Target, a DUF732 domain-containing protein from an unclassified Nyceiraevirus: MTACSSESEPVATTTVTESAAPSTWSSAAQDQTFLAQVELIDEFSSTSRASKIDMGRNVCVGYEQGKQMGVLQILIEEYNADAAASFMHAATSVYCPEHLR

Starting antibody Fv, numbered sequentially along each chain: VH: EVKLVESGGGLVQPGGSLKLSCATSGFTVGDYHMYWVRQNSEKRLEWVAFIWSLGGPKFYADIVKGRFTISRDNAKNTLYLQMSRLKSEDTAMYYCTRSNKVTIGGKDSLFGLDDWGQGTLVTVSA VL: DIQMTQTTSSLSASLGDRVTISCRASQDVSKFVNWYQQKPDGTVKLLIFYASKLQSGVPSRFSGSGSGTDYSLTISNLEQEDIATYFCQQDYLPPYTFGGGTKLEIL

Modelled complex:
């Protein structure tokens, strides 16, 4: 079975994957919740809603792969540390809450 | 069939500017993270810049930061690299490439750069 | 920045041989290592991703292995078309750096 890593593709865990929609389409309710949280972060005010949603999903792709530190570095470079941390928290809490730990 | 075709390279003097283009087909460019990678005369590959899907965050190599700008026009399926204040060490073959997107268990994962153009040569010489 | 080191810059082998190309990362990259083939005409092709996963359309005589900081690409049953330069790359943390390359020549 897989170690406790956010990337476990080669291994072992063989319980039923919950049947979520593919990562490229989230429920509209998730997207609305996420947008409401991110609209409180001034640094993203010029970013379109479609781009915010895409970015939030890519945060979770990074967590699933174990590349969340790389995602954080990218967001810090484009924005700043506080905005990046807030954005990542909003994205994980809405789209991949299993990774908040 | 995925295709990426770079253009806009050429000979330019130090301090000059060039704008590179990458025409893409066979995929929707906005759905992929897109990259510029260059290869110098010593055959070293150097990562230059990257732009997230849908025009999200950009990230630049330190040696080009402030001088180069990556951008895309999703309606035209085209990626760009605007280069300013060019230096002799910017001489290289410039490649356009995209993230390898692999779907595992209904989730997209990103691993490497699966499609590359043929490159466009930029020569910066006095 | 994470450095990727290929200490062998050039390697000669015979048709049918098994060759192994090494790549070392300056820190643990958690198997986020990719391998590329650049043919003499300059075309670049992804061979292996995530240390050991074979890209679609790549012959099975190519394989990758490794973990932590040490990674390798193995080419079994070497063929004439395998004349190329091989590069490793980490995609764990940006900037996603490349190794210096290993040029493979067939005797």
């Amino acid at each position: 079975m897989t170690a406790c890593s956010s990337e476990s593709e080669p291994v072992a865990t063989t319980t039923v994957t919950e049947s979520a929609a593919p990562s490229t389409w989230s429920s509209a309710a998730q997207d609305q919740t996420f947008l409401a949280q991110v609209e409180l972060i001034d640094e993203f005010s010029s970013t379109s809603r479609a781009s915010k949603i895409d970015m939030g999903r890519n945060v979770c792709v990074g967590y699933e792969q174990g590349k969340q530190m790389g995602v954080l570095q990218i967001l810090i470079e484009e924005y700043n540390a506080d905005a990046a941390a807030s954005f990542m928290h909003a994205a994980t809490s809405v789209y991949c809450p299993e990774h908040l730990r | 069939e995925v295709k990426l075709v770079e253009s806009g390279g050429g000979l330019v003097q130090p301090g000059g500017s060039l704008k590179l283009s990458c025409a893409t087909s066979g995929f929707t460019v906005g759905d992929y993270h897109m990259y510029w990678v260059r290869q110098n005369s010593e055959k070293r590959l150097e990562w230059v810049a990257f732009i997230w899907s849908l025009g999200g965050p950009k990230f630049y190599a330190d040696i080009v930061k402030g001088r180069f700008t990556i951008s895309r026009d999703n309606a035209k399926n085209t990626l760009y690299l605007q280069m300013s204040r060019l230096k002799s060490e910017d001489t290289a073959m410039y490649y356009c490439t995209r993230s390898n997107k692999v779907t595992i268990g209904g989730k997209d994962s990103l691993f490497g750069l699966d499609d590359w153009g043929q490159g466009t040569l930029v020569t910066v010489s006095a | 920045d994470i450095q990727m080191t290929q200490t062998t810059s050039s390697l000669s082998a015979s048709l049918g041989d098994r060759v192994t190309i090494s790549c070392r990362a300056s820190q643990d990259v958690s198997k986020f290592v990719n391998w590329y083939q650049q043919k003499p005409d300059g075309t670049v092709k992804l061979l292996i991703f995530y240390a050991s996963k074979l890209q679609s359309g790549v012959p099975s005589r190519f394989s990758g292995s490794g973990s932590g900081t040490d990674y390798s690409l193995t080419i079994s049953n070497l063929e004439q078309e395998d004349i190329a330069t091989y590069f490793c790359q980490q995609d764990y943390l940006p900037p996603y750096t490349f190794g210096g390359g290993t040029k493979l020549e067939i005797l």

The structures and outcomes below were computed by a model and remain unverified by experiment.

## Variant 1

Light Pro94Arg was predicted to impair binding severely. In CDR-L3, the proline had rested against target Gly70, Gln73 and Ile74, and with arginine the model found no reliable pose. A long, charged side chain probably fitted poorly where a compact ring had met the helix.

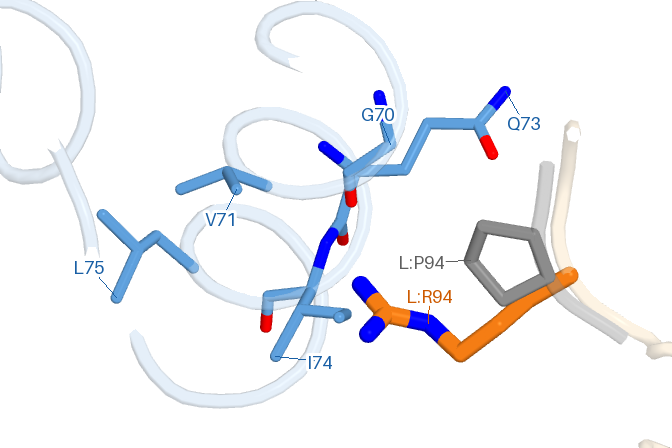
Light Pro94Arg overlaid on the earlier pose near target Gly70, Gln73 and Ile74, with the old side chain gray, the new one orange and target residues blue. Throughout, dashed lines are the polar contacts of just the one model drawn; a bond that most other predictions lack is treated as absent in the text.

## Variant 2

Heavy Phe59Pro with light Phe32Tyr was far less likely to bind, by the model. Heavy Phe59 had lain against target Ile74 and Glu77, and light Phe32 against target Gln65 and Lys67. No dependable pose remained. Proline may have distorted CDR-H2, but neither substitution was tested alone.

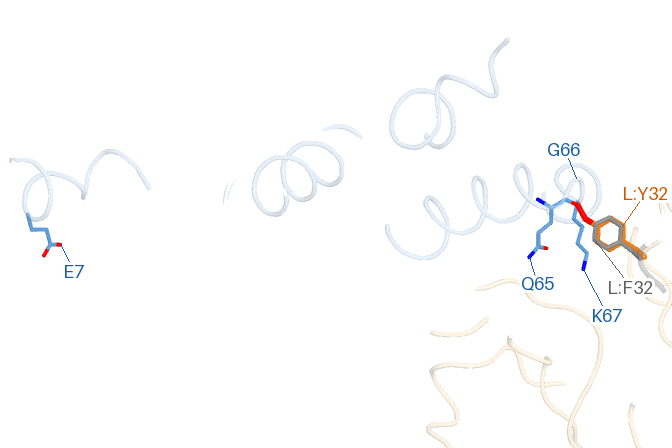
Light Phe32Tyr near target Gln65, Gly66 and Lys67.

## Variant 3

Heavy Ser53Asn was predicted to improve binding and became the running best. Like serine, this CDR-H2 asparagine hydrogen-bonded to target Asp54 and Asn58. Nearby, heavy Pro57 exchanged target Glu78 for Leu75, and heavy Leu54 lost its backbone hydrogen bond to target Ser51. The longer amide may have offered better geometry, though the contacts did not clearly explain the gain.

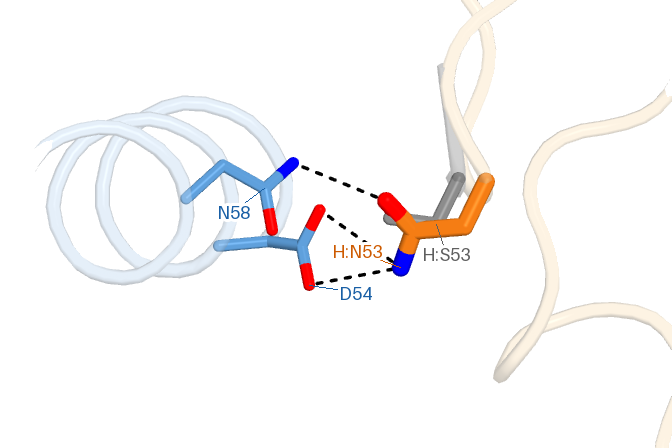
Heavy Ser53Asn with target Asp54 and Asn58.

## Variant 4

Combining heavy Trp52Ser and light Phe32Tyr had a strongly negative predicted effect. The tryptophan had covered target Met55, Asn58, Val71, Ile74 and Leu75, a largely hydrophobic patch that serine could hardly fill. The model could not place this variant reliably, and the tyrosine, beside target Gln65 to Lys67, may also have contributed.

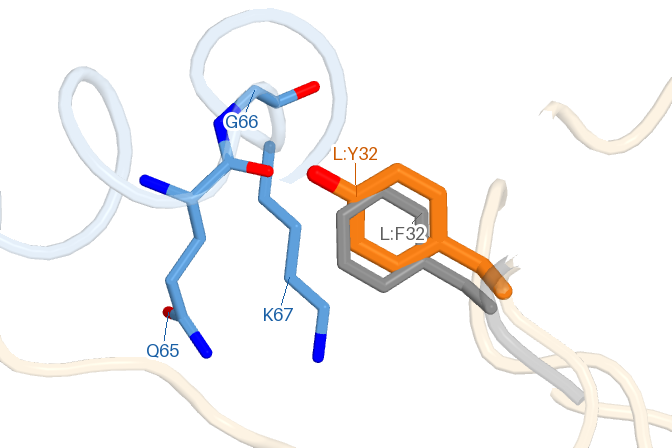
Light Phe32Tyr overlaid on the earlier pose, with target Gln65, Gly66 and Lys67.

## Variant 5

Heavy Asn53Tyr with light Leu93Asn was predicted to destabilize the complex greatly. The pair put a bulky ring at the polar site by target Asp54 and Asn58, and an amide where leucine had met target Met69. Either could explain why no clear pose emerged.

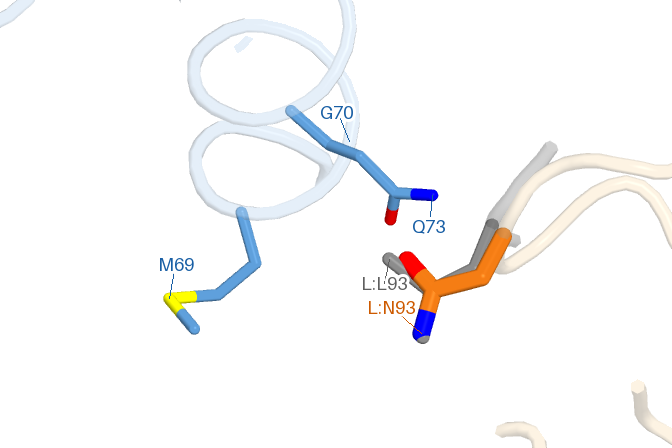
Light Leu93Asn overlaid on the earlier pose, near target Met69, Gly70 and Gln73.

## Variant 6

The predicted effect of light Asp91Arg was sharply negative. In the running best, this CDR-L3 aspartate had held target Lys67 through a salt bridge and a backbone hydrogen bond. Reversing the charge presumably turned attraction into repulsion, and the pose became uncertain.

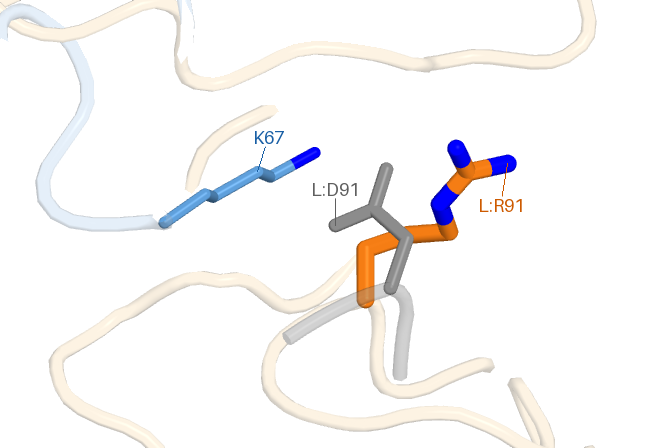
Light Asp91Arg overlaid on the earlier pose, beside target Lys67.

## Variant 7

Heavy Ser109Ile made the antibody much less likely to bind, by the model. The CDR-H3 serine had sat against target Gln65. No trustworthy pose was found with isoleucine, whose branched bulk may have crowded that spot or reshaped the loop.

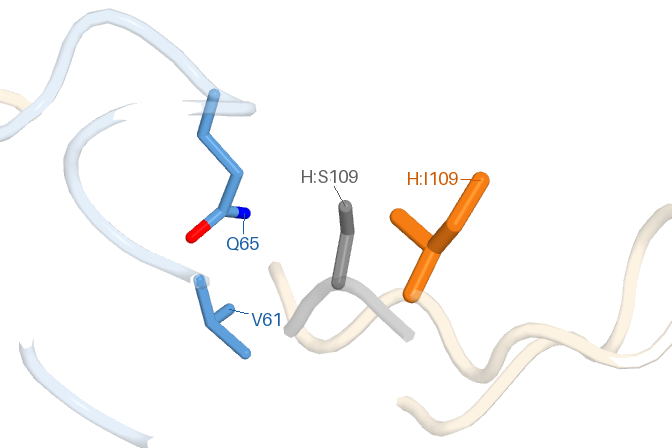
Heavy Ser109Ile overlaid on the earlier pose, near target Val61 and Gln65.

## Variant 8

Heavy Gly106Ala with light Tyr96Trp left predicted binding essentially unchanged, and neither was kept. Heavy position 106 made no consistent target contact in either form. The tryptophan pressed against target Ile74, which tyrosine had only grazed, while light Phe32 lost contact with target Gly66.

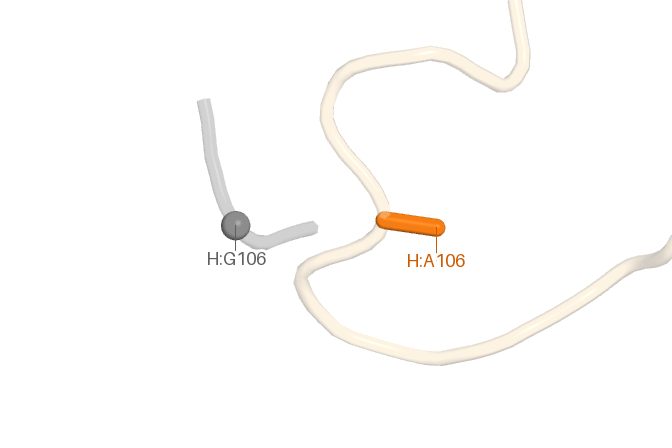
Heavy Gly106Ala, with the old binder overlaid on the new pose and no target residue near enough to draw.

## Variant 9

Together, heavy Leu54Tyr and Pro57Leu were predicted to impair binding heavily. Leu54 had touched target Asp54, and Pro57 had nestled against target Met55 and Leu75. The model settled on no convincing pose, perhaps because CDR-H2 gained bulk and lost the proline's rigidity.

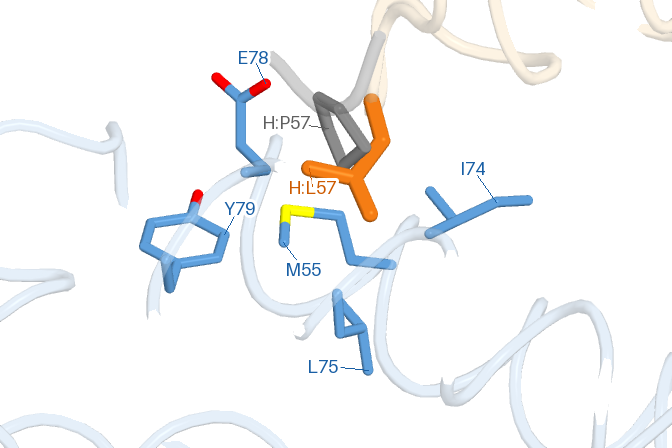
Heavy Pro57Leu near target Met55, Ile74, Leu75 and Glu78.

## Variant 10

Heavy Lys107Arg with heavy Phe111Asp was predicted to stabilize the complex, and this became the running best. Lys107 had formed a salt bridge with target Glu64, which arginine only brushed. Phe111 had leaned on target Gln65, whereas aspartate formed a salt bridge with target Lys67. Heavy Leu110 lost its backbone hydrogen bond to target Gln65. The new charge pair plausibly outweighed these losses, but neither CDR-H3 substitution was isolated.

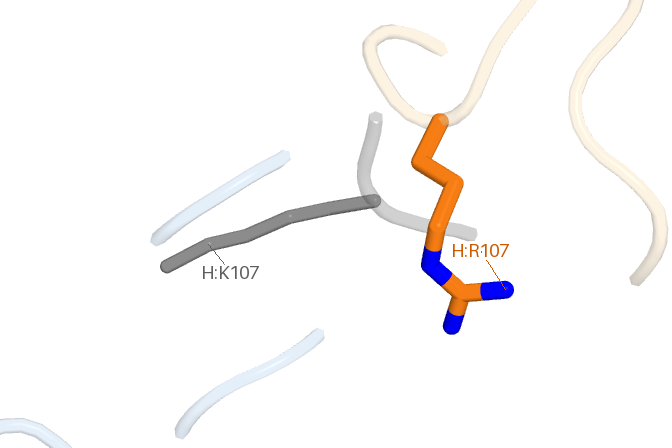
Heavy Lys107Arg, with the old binder overlaid on the new pose and no target residue within drawing range.

## Variant 11

With heavy Leu54Gln and Gly56Thr, the predicted effect was neutral, so the running best stood. Glutamine kept the contact with target Asp54. Threonine hydrogen-bonded to target Tyr79, where glycine had merely skimmed target Glu78. Heavy Pro57 gained target Ile74 and Glu78, but heavy Trp52 lost Ile74 and heavy Lys58 lost its salt bridge to Glu78. These shifts apparently cancelled out.

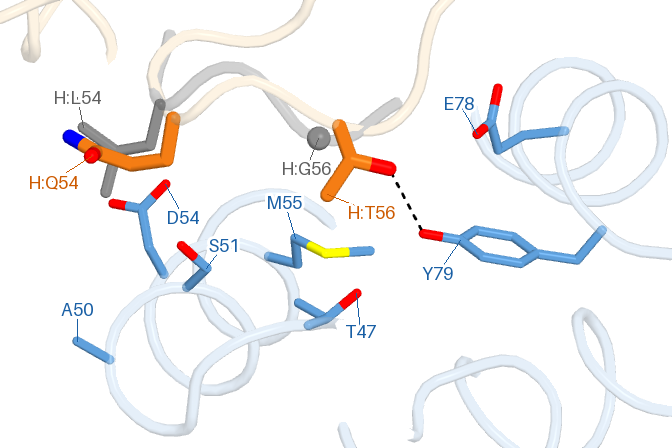
Heavy Leu54Gln and Gly56Thr near target Asp54, Glu78 and Tyr79.

## Variant 12

By the model, heavy Asn53Thr with Pro57Asn was far less likely to bind. Threonine preserved the hydrogen bonds to target Asp54 and Asn58. Asn57 touched target Ile74 instead of Met55 and Leu75, and the salt bridge from heavy Lys58 to target Glu78 disappeared. Losing the proline's hydrophobic fit seemed the likelier cause, although the pairing left this open.

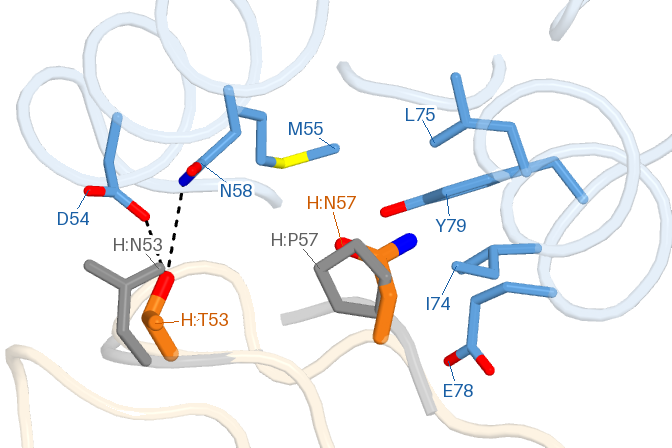
Heavy Pro57Asn and Asn53Thr near target Asp54, Met55, Asn58, Ile74 and Leu75.

## Variant 13

Light Tyr92Asn and Leu93Pro together were predicted to destabilize the complex severely. Tyr92 had made only glancing contact with target Gly66 and Gly70, while Leu93 had rested on target Met69. No reliable pose resulted, possibly reflecting lost nonpolar contact or a reshaped CDR-L3.

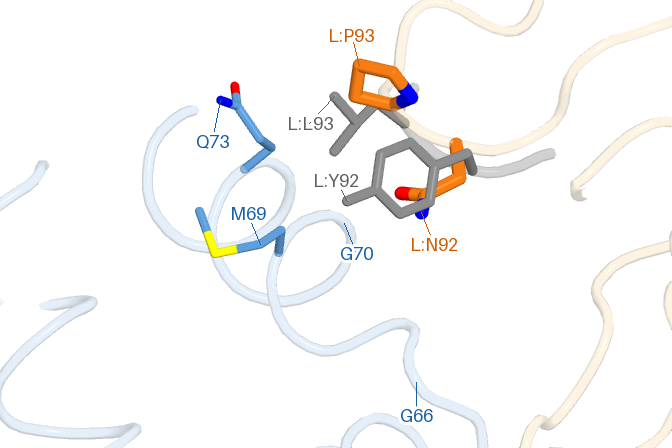
Light Tyr92Asn and Leu93Pro overlaid on the earlier pose, near target Gly66, Met69 and Gly70.

## Variant 14

Heavy Lys58Asn had a large negative predicted effect. Lysine had engaged target Glu78 through a salt bridge and a backbone hydrogen bond, but asparagine scarcely reached it. Heavy Pro57 also shifted from target Leu75 to Ile74. Because variant 11 had tolerated losing the salt bridge, the wider loosening of this loop probably mattered too.

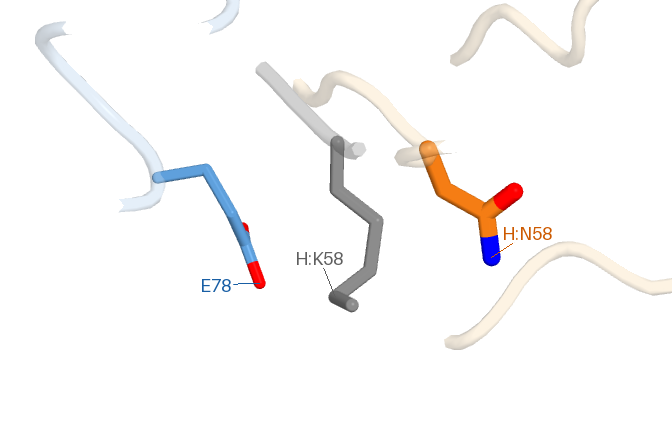
Heavy Lys58Asn beside target Glu78.

## Variant 15

Heavy Phe59Asp was predicted to impair binding greatly. The ring had lain across target Ile74 and Glu77. Aspartate gave up that packing and brought a negative charge close to Glu77, probably adding repulsion.

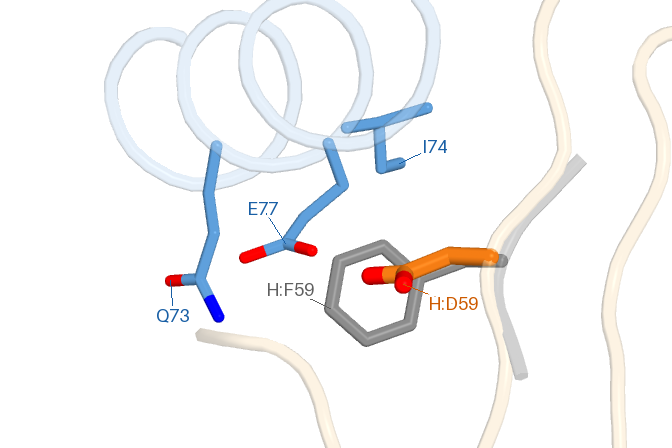
Heavy Phe59Asp with target Gln73, Ile74 and Glu77.

## Variant 16

Light Leu93Ser was much less likely to bind, by the model. Without leucine against target Met69, the pose could not be determined. This lone substitution, consistent with the earlier asparagine and proline variants, suggested a need for a sizeable hydrophobic side chain here.

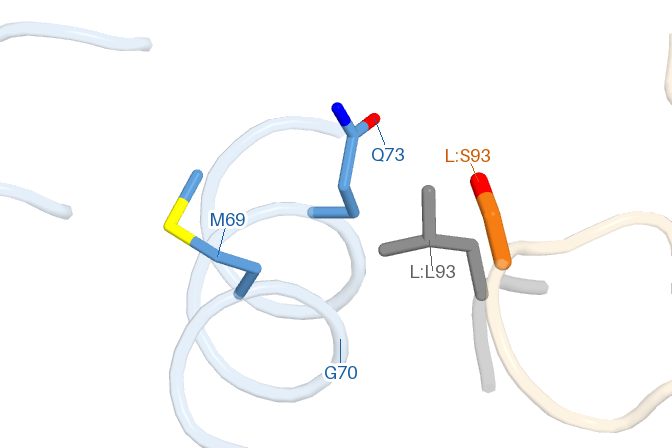
Light Leu93Ser overlaid on the earlier pose, near target Met69, Gly70 and Gln73.

## Final design and target preferences

The overall best was variant 10, carrying heavy Ser53Asn, Lys107Arg and Phe111Asp. It had a confidently modelled interface and was predicted to bind far better than the start.

Final sequence: VH: EVKLVESGGGLVQPGGSLKLSCATSGFTVGDYHMYWVRQNSEKRLEWVAFIWNLGGPKFYADIVKGRFTISRDNAKNTLYLQMSRLKSEDTAMYYCTRSNKVTIGGRDSLDGLDDWGQGTLVTVSA VL: DIQMTQTTSSLSASLGDRVTISCRASQDVSKFVNWYQQKPDGTVKLLIFYASKLQSGVPSRFSGSGSGTDYSLTISNLEQEDIATYFCQQDYLPPYTFGGGTKLEIL

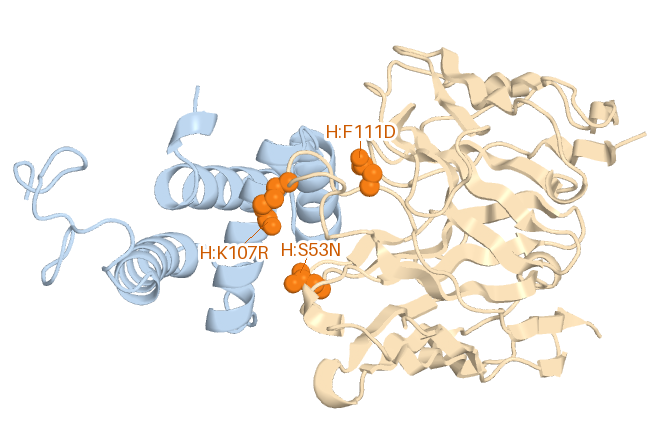
The final complex, with the target pale blue, the binder pale orange and side chains that differ from the start as orange spheres.

The predictions favored nonpolar cover for the target's helical surface. Heavy Phe50, Trp52, Pro57 and Phe59 covered the patch around target Met55, Val71, Ile74 and Leu75, while light Leu93 met target Met69 and a compact light Pro94 met target Gly70. Single substitutions supported keeping heavy Phe59 and light Leu93 and Pro94. The evidence for heavy Trp52 and Pro57 came only from pairs.

Around that patch, the model favored matched polar partners: asparagine at heavy 53 for target Asp54 and Asn58, lysines at heavy 58 and 65 for target Glu78 and Glu77, and aspartates at light 91 and probably heavy 111 for target Lys67. It disfavored positive charge beside target Lys67, negative charge beside target Glu77, a small polar residue against target Met69, and added bulk at light 94 or heavy 109.